User: The target is histidinol-phosphate aminotransferase from Enterobacterales.

Target sequence: MDAALASLHDDAFVTYSKKSNDTSRQILLQALDALNLDYLPSEANFVFFKLNTPLAAFQQQMKQAGILVGRAFPPADDWCRISLGTPQEMTFVAHTLKQFRSQKQL

Starting binder sequence: SELARILKILRRLSKKDSSLRRFYKLMIRYLKKEGLLSKAVTPEVEDDVKEILEEEDEDYFSESEYESIIEFVNLIMQ

Predicted starting complex, target first:
Amino acid sequence: MDAALASLHDDAFVTYSKKSNDTSRQILLQALDALNLDYLPSEANFVFFKLNTPLAAFQQQMKQAGILVGRAFPPADDWCRISLGTPQEMTFVAHTLKQFRSQKQL
Amino acid sequence: SELARILKILRRLSKKDSSLRRFYKLMIRYLKKEGLLSKAVTPEVEDDVKEILEEEDEDYFSESEYESIIEFVNLIMQ
């Protein structure tokens, strides 16, 4: 479990530059596409996507995997925000999401 | 603009998700209030904008919902 990964995704973690985000964004979006999850395609330093489970449950599962995800954005209660990290960090996130789907937790 | 792109996508997704429909309405009202709506309106959302802004029975949005849209729009515009 990588505590540094969790720290980099905290609310205090500040916006990455557009250059550093492009590769990271594509890694995460490709995973969301593979998982058939809806998302808001944007050039922002985060990805906003729809969950099949309540956000609170997903946040807990991700926290146990060492990943901190964004707070709720009511009234879009089943949508999740993930801030973009490094390509390596997003690869770990993508892998974790695919594991959750294989275990029917996503 | 990015706001315009996001509104179009929110319109499409909100047809199947009532909570996202509320979020879409909230975003339109907030963008109007902040003077940002002209940057976000496209032909696809124009009728919705007129309908939502002319509603006599305005949806009630809580303080937390307004704080949510403020942060969301700020994140988009960074």
């Amino acid at each position: 479990m990588d505590a540094a990964l969790a720290s980099l995704h905290d609310d205090a973690f500040v916006t990455y530059s557009k250059k550093s985000n492009d590769t990271s964004r594509q890694i995460l979006l490709q995973a969301l596409d593979a998982l058939n999850l809806d998302y808001l395609p944007s050039e922002a330093n985060f990805v906003f996507f729809k969950l099949n489970t309540p956000l609170a449950a997903f946040q807990q599962q991700m926290k146990q995997a060492g990943i901190l995800v964004g707070r709720a954005f009511p009234p879009a209660d089943d949508w999740c925000r993930i801030s973009l990290g490094t390509p390596q960090e997003m690869t770990f996130v993508a892998h974790t999401l695919k594991q959750f789907r294989s275990q029917k937790q996503l | 603009s990015e706001l315009a792109r996001i509104l179009k996508i929110l319109r499409r997704l909100s047809k199947k998700d009532s909570s996202l429909r509320r979020f879409y309405k909230l975003m339109i009202r907030y963008l109007k209030k902040e003077g940002l709506l002209s940057k976000a309106v496209t032909p696809e959302v124009e009728d919705d904008v007129k309908e939502i802004l002319e509603e006599e029975d305005e949806d009630y949005f809580s303080e937390s919902e307004y704080e949510s849209i403020i942060e969301f729009v700020n994140l988009i515009m960074q």

Every structure and binding outcome here comes from computation, not experiment.

What does the binder edit Ile6→Glu do to affinity for the target?

Reply: It reduces predicted affinity. Ile6, in the binder's first helix, rests against the target's Leu40, whereas glutamate lies against the target's Ser42 instead. Binder Leu13 picks up contact with Leu40, but a charge probably sits poorly beside this hydrophobic spot. The starting design remains the current lead.

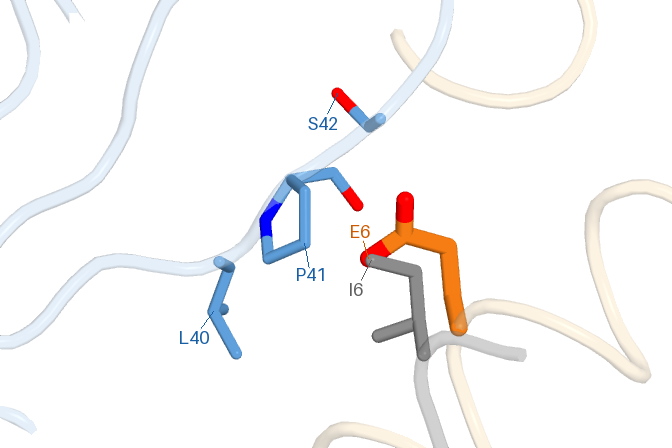
Ile6→Glu near target Leu40, Pro41 and Ser42, with the old side chain gray, the new one orange and the target's residues blue. Dashes in these pictures mark polar contacts in a single prediction; the text goes by what most predictions agree on, which may be fewer bonds.

User: Is complex formation favoured or disfavoured by Ile6→Leu, Arg22→Tyr and Glu71→Ser together?

Reply: Strongly disfavoured, the prediction says. In the current lead, Ile6 meets target Leu40, Arg22 in helix 2 meets target Pro75, and Glu71 in helix 5 meets target Phe73. The variant has no reliable placement on the target, so the loss cannot be traced to one edit. None is kept.

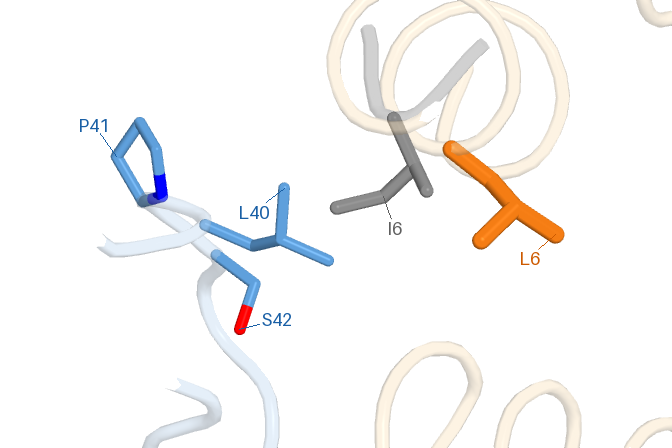
Ile6→Leu beside target Leu40, Pro41 and Ser42, with the variant laid onto the earlier pose.

User: Sort the variant with Ser64→Val, Glu65→Phe and Phe72→Gly into a bin: stronger binder, weaker binder or no change.

Reply: A much weaker predicted binder, so it is dropped. All are helix 5 edits. Ser64 grazes target Pro74, Glu65 lies against Pro74 and Pro75, and Phe72 nestles among the target's Leu40, Phe46, Phe48 and Phe73. No credible complex emerges afterwards. Glycine removes that ring and tends to destabilise helices, making it a likely but unproven culprit.

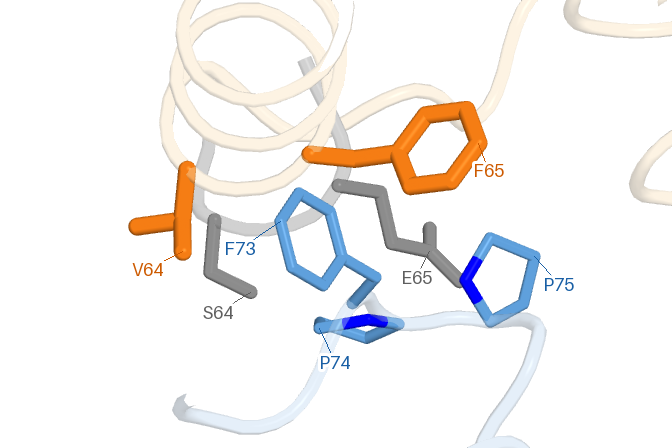
Glu65→Phe and Ser64→Val near target Phe73, Pro74 and Pro75, with the variant superimposed on the earlier pose.

User: Should I expect Leu75→Met to leave binding intact, or change it?

Reply: Expect it to stay about the same. Binder Leu75, in helix 5, touches target Phe46 and Arg81. Methionine keeps both and reaches Phe73, while binder Lys16 gains a salt bridge to target Asp38. The additions bring no clear benefit, though a flexible hydrophobic chain seems acceptable here. The current lead stays.

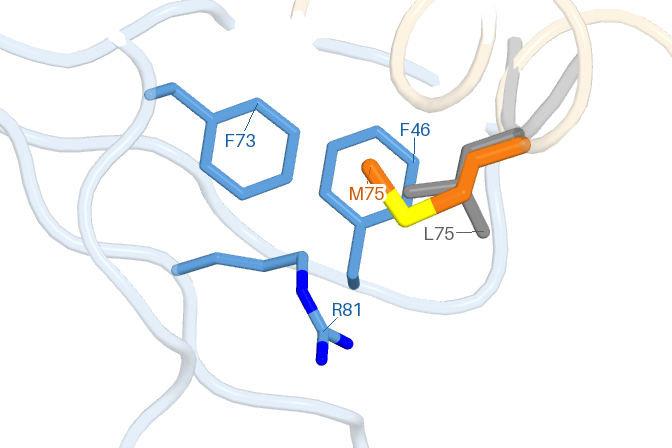
Leu75→Met with target Phe46, Phe73 and Arg81.

User: Do Glu2→Lys, Leu13→Tyr and Leu26→Met weaken or strengthen the binder's grip?

Reply: They weaken the modelled grip and are not kept. Glu2, early in helix 1, touches target Ser42 and hydrogen-bonds to the Glu43 backbone; lysine finds no stable partner. Tyr13 hydrogen-bonds to target Asp38 but gives up leucine's contact with Trp79, and binder Leu10 loses target Leu40. Met26 settles against target Pro75, which leucine only brushes. The losses along helix 1 may outweigh the gains.

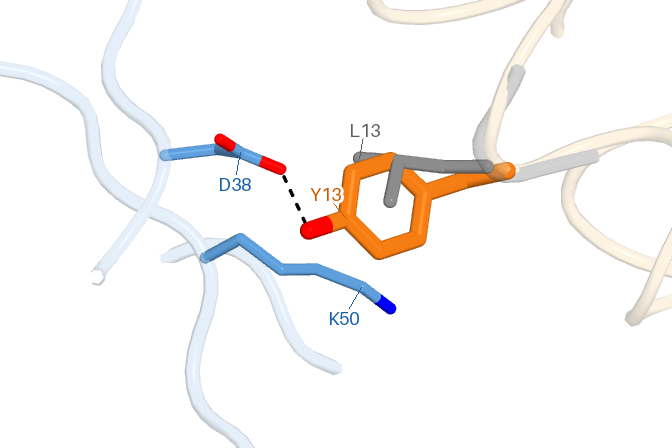
Leu13→Tyr near target Asp38 and Lys50, with the old binder laid onto the new pose.

User: How does affinity respond to Leu13→His, Ser19→Trp and Gln78→Tyr?

Reply: Predicted affinity falls sharply, and the variant is discarded. Leu13 lies against target Asp38 and Trp79, Ser19 in helix 2 skims the target loop from Pro75 to Asp78, and the binder's terminal Gln78 just reaches target Asn45. Tryptophan might crowd that loop, or histidine be too polar for position 13, but the variant has no dependable pose to settle the matter.

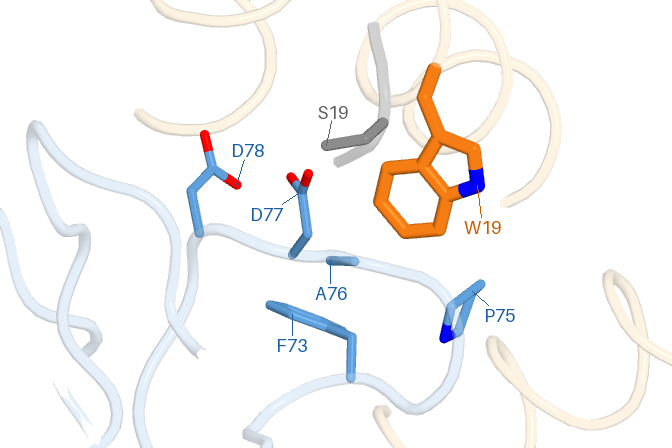
Ser19→Trp with target Phe73, Pro75, Ala76, Asp77 and Asp78.

User: Do Glu2→Tyr, Arg5→Glu and Leu10→Ile favour or disfavour the complex?

Reply: Neither; predicted formation is essentially unaffected. Tyr2 keeps the contact with target Ser42 and the hydrogen bond to the Glu43 backbone, and also lies against Pro41 and bonds to its backbone. Glu5 loses arginine's hydrogen bond to that same backbone. Ile10 touches target Leu40 as leucine does, and binder Ile6 gains Pro41. Gains and losses may cancel, and the current lead is unchanged.

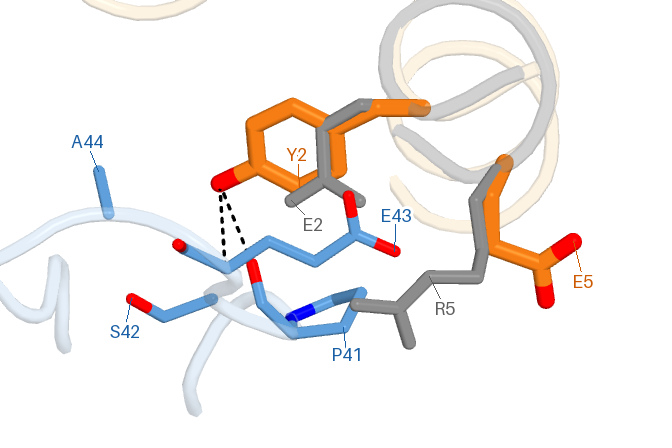
Glu2→Tyr and Arg5→Glu along target Pro41, Ser42, Glu43 and Ala44.

User: Where does a variant with Glu67→Gln, Glu71→Thr and Leu75→Ile belong: stronger, weaker or no change?

Reply: Weaker, as computed, so it is set aside. Binder position 67 makes no lasting contact either way, Thr71 still meets target Phe73, and Ile75 still meets Phe46 and Arg81. Elsewhere, binder Glu2 and Arg5 gain contacts with target Ala44 and Glu43, but binder Leu13 loses Trp79 and Phe72 loses Leu40. Threonine and isoleucine branch close to the backbone, which could disturb how helix 5 sits.

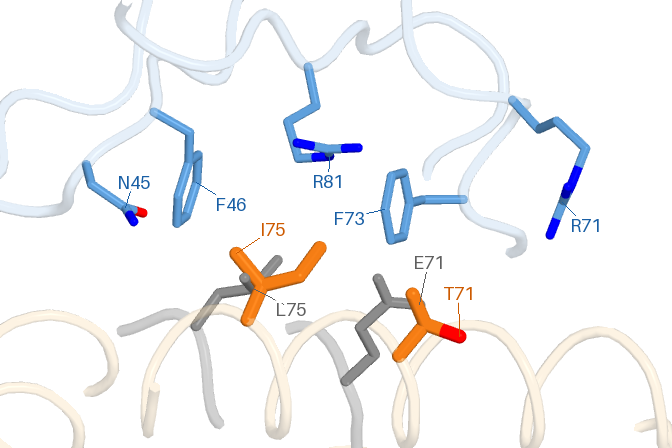
Leu75→Ile and Glu71→Thr near target Asn45, Phe46, Arg71, Phe73 and Arg81.

User: Would Glu2→Thr, Ser19→Ile and Ser68→Val leave binding intact?

Reply: They change predicted binding for the worse and go no further. Thr2 loses glutamate's hold on target Ser42 and Glu43, while Ile19 comes to rest on Pro75. Ser68, in helix 5, touches target Phe73 and Pro74 and hydrogen-bonds to the Pro74 backbone; valine has no hydroxyl and merely touches Pro74. The binder shifts, gaining contacts around those two residues but losing some at target Leu40 and Pro41, along with the salt bridge from its Asp17 to target Lys50. Ser68 may help fix the pose.

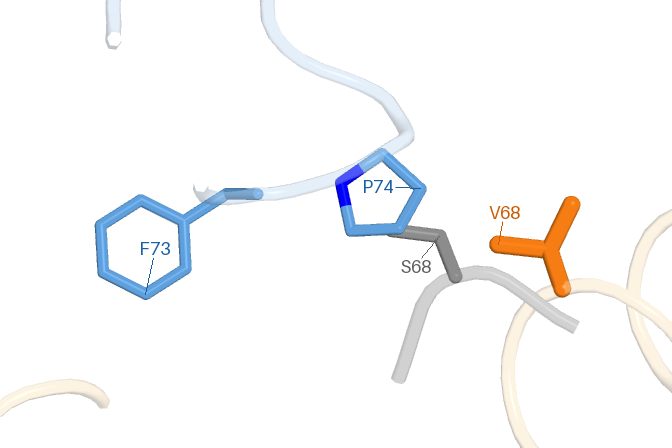
Ser68→Val beside target Phe73 and Pro74.

User: Is the grip tighter or looser with Leu13→Gln, Glu67→Gln and Ser68→Asp?

Reply: Looser in the prediction, so the current lead stands. The variant cannot be placed with confidence. Glu67 has no steady partner to lose, but glutamine puts a polar group where Leu13 meets target Trp79, and aspartate cannot donate Ser68's hydrogen bond to the target's Pro74 backbone. Either could contribute.

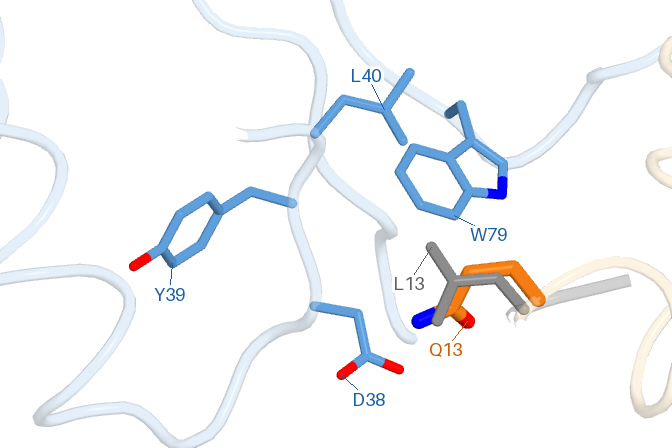
Leu13→Gln near target Asp38, Tyr39, Leu40 and Trp79, with the variant overlaid on the earlier pose.

User: What happens to affinity with Arg5→Lys, Ile6→Leu and Phe72→Glu?

Reply: Predicted affinity drops a long way, and the edits are rejected. Arg5 bonds to the target's Pro41 backbone, Ile6 touches Leu40, and Phe72 fills the hydrophobic patch around Phe46, Phe48 and Phe73. No trustworthy pose remains. Burying a charge in that patch should be costly, although Ile6→Leu also appears in an earlier variant with a large loss.

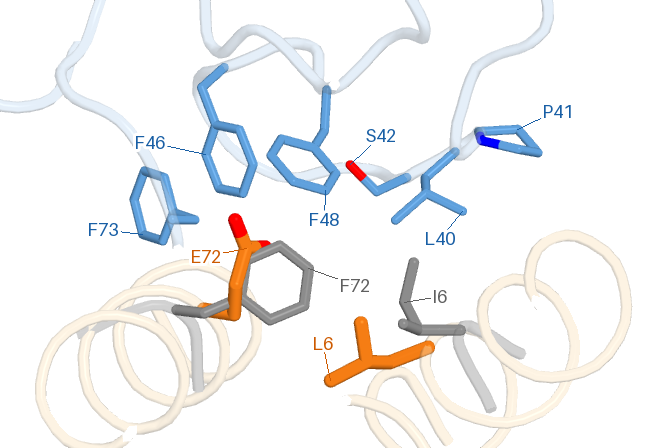
Phe72→Glu and Ile6→Leu near target Leu40, Pro41, Ser42, Phe46, Phe48 and Phe73, with the variant placed on the earlier pose.

User: Is complex formation favoured or disfavoured by Ile76→Leu?

Reply: Strongly favoured in the model. Binder Ile76, late in helix 5, hardly reaches target Phe46, whereas leucine packs against the ring. Leucine branches farther from the backbone and suits helices well, which plausibly improves the fit. Elsewhere, binder Lys16 forms a salt bridge with target Asp38, and Ser19 touches target Asp77 and hydrogen-bonds to its backbone. This variant becomes the current lead.

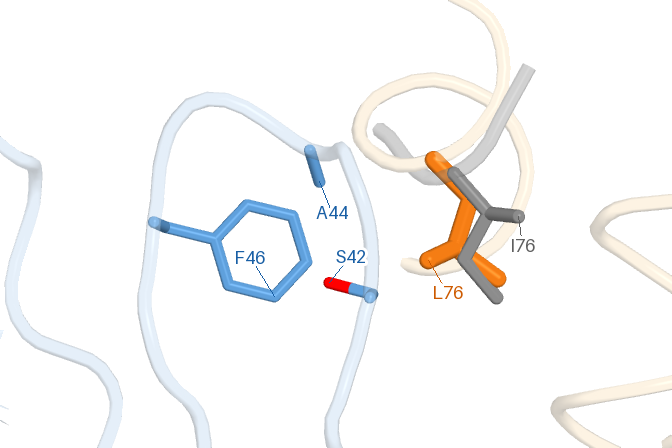
Ile76→Leu with target Ser42, Ala44 and Phe46.

User: Which bin suits Glu2→Asn, Ile9→Ala and Leu13→Phe: stronger, weaker or no change?

Reply: Stronger, by prediction. Asn2 keeps the hydrogen bond to the target's Glu43 backbone without glutamate's like charge beside that residue. Ala9 still touches target Leu40 and Pro41 despite its smaller size. Phe13 keeps Asp38 and Trp79 and adds Leu40, perhaps using room freed by alanine. Binder Ser19 also bonds to the target's Pro75 backbone, and Leu20 meets target Ala76. No edit can be credited alone, and all enter the current lead.

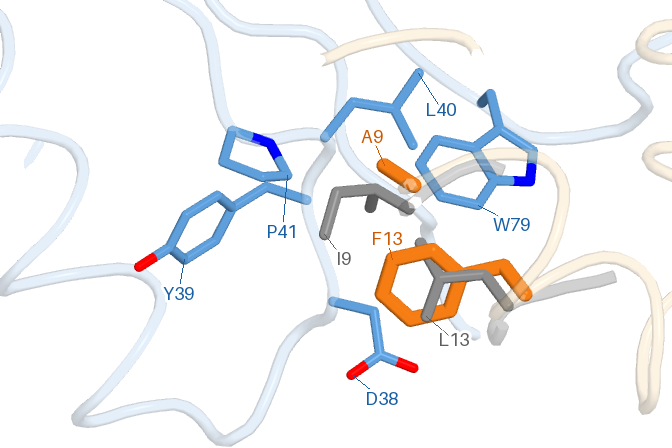
Leu13→Phe and Ile9→Ala with target Asp38, Tyr39, Leu40, Pro41 and Trp79.

User: Should I expect binding to hold steady or change with Phe23→Met, Ser68→Asp and Leu75→Glu?

Reply: Expect a large change for the worse, so none is adopted. Met23, in helix 2, keeps target Pro75 and trades Ala76 for Phe48. Asp68 forms a salt bridge with target Arg71 but loses serine's contact and hydrogen bond with Pro74. Glu75 pairs with target Arg81 and still touches Phe46, but loses Phe73, which leucine reaches in the current lead. Binder Ser19 and Leu20 also let go of target Asp77 and Ala76. New salt bridges apparently cannot repay the lost fit.

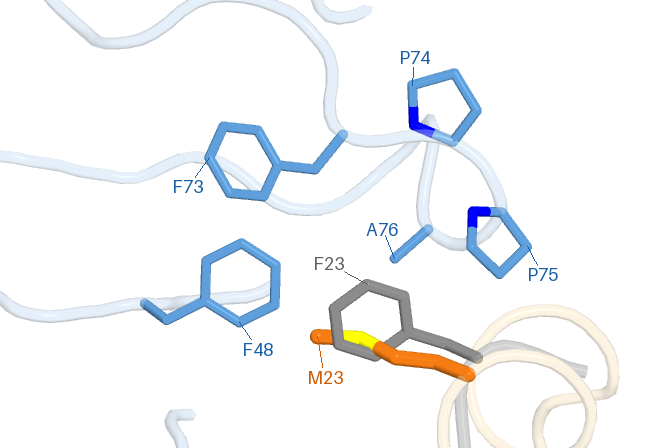
Phe23→Met among target Phe48, Phe73, Pro74, Pro75 and Ala76.

User: Does Glu65→Phe alone weaken or strengthen the grip?

Reply: It weakens the predicted grip, so glutamate stays. Both side chains lie against target Pro74 and Pro75. Binder Leu26 gains Pro75 while Leu20 loses target Ala76. Aromatic rings often pair well with proline, and these contacts do not really explain the decline.

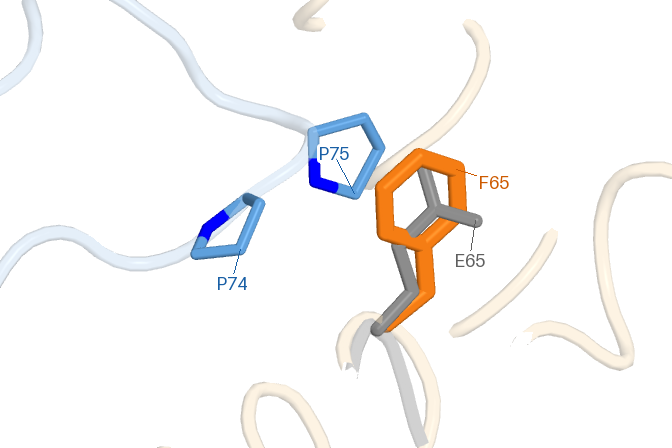
Glu65→Phe against target Pro74 and Pro75.

User: What do Ile6→Val, Leu10→Met and Ser64→Glu do to affinity?

Reply: They raise predicted affinity and join the current lead. Ile6 rests on target Leu40 and Ser42, which the smaller valine only brushes. Met10 preserves the contact with Leu40, and Glu64 lies against target Pro74, which serine scarcely reaches. Binder Phe23 gains target Phe73, while Leu20 loses Ala76. The benefit cannot be assigned to one edit, but close packing at position 6 seems dispensable.

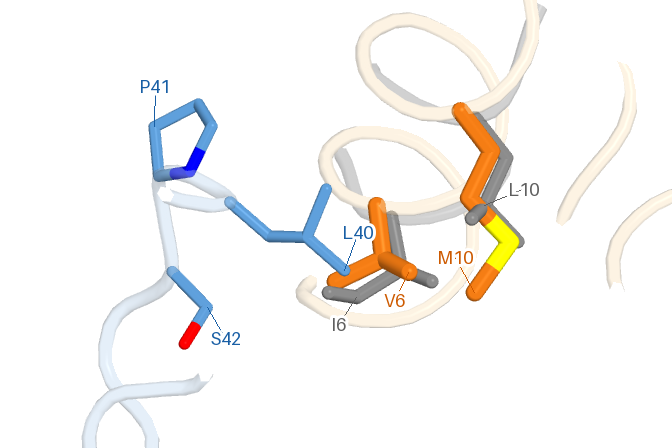
Ile6→Val and Leu10→Met near target Leu40, Pro41 and Ser42.

User: Does Asn2→Phe favour or disfavour complex formation?

Reply: Neither; the prediction hardly moves. Phenylalanine gives up asparagine's hydrogen bond to the target's Glu43 backbone and spreads across Pro41, Ser42 and Glu43, while binder Phe72 regains target Leu40. Packing seems to substitute for the bond, and the current lead keeps Asn2.

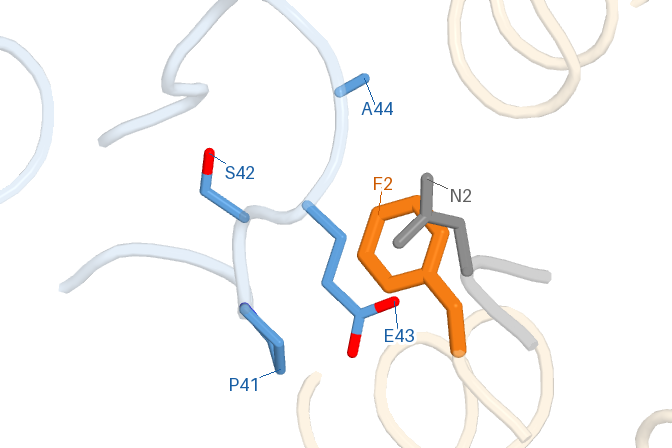
Asn2→Phe along target Pro41, Ser42, Glu43 and Ala44.

User: Which design is best overall, and what does this target want from a binder?

Reply: The best carries Glu2→Asn, Ile6→Val, Ile9→Ala, Leu10→Met, Leu13→Phe, Ser64→Glu and Ile76→Leu, and is predicted to bind far better than the start.

Its sequence is: SNLARVLKAMRRFSKKDSSLRRFYKLMIRYLKKEGLLSKAVTPEVEDDVKEILEEEDEDYFSEEEYESIIEFVNLLMQ

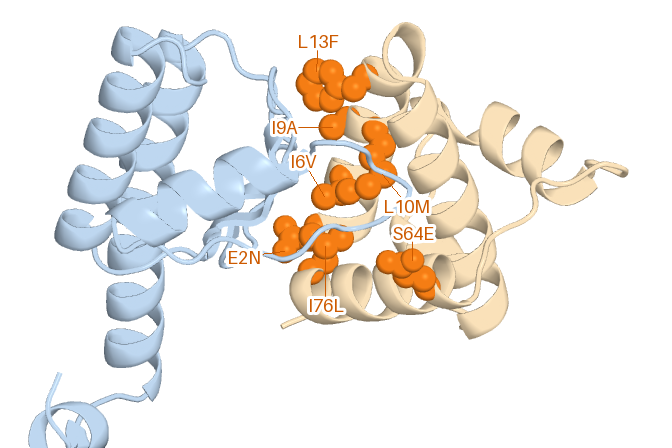
The whole final complex, with the target pale blue, the binder pale orange and side chains that differ from the start as orange spheres.

The predictions favour hydrophobic side chains from helix 5 on the target's aromatic patch: binder Phe72 against Phe46, Phe48 and Phe73, leucine or methionine at 75, and Leu76 against Phe46, the only gain tied to a single edit. On helix 1, they favour Ala9, Met10 and Phe13 around target Leu40, with binder Phe13 and Leu20 also meeting Trp79. Binder Phe23, Glu64 and Glu65 line the target's loop at Pro74.

Polar links complete the modelled interface: binder Ser68 and Ser19 bond to that loop's backbone, while Lys16 and Asp17 pair with target Asp38 and Lys50. Binder position 2 accepts asparagine or an aromatic ring.

The predictions argue against glutamate at binder position 6 and phenylalanine at 65. Less certainly, since the edits come in groups, they discourage polar residues at 13, a charge at 75, and replacing Ser68 or Phe72.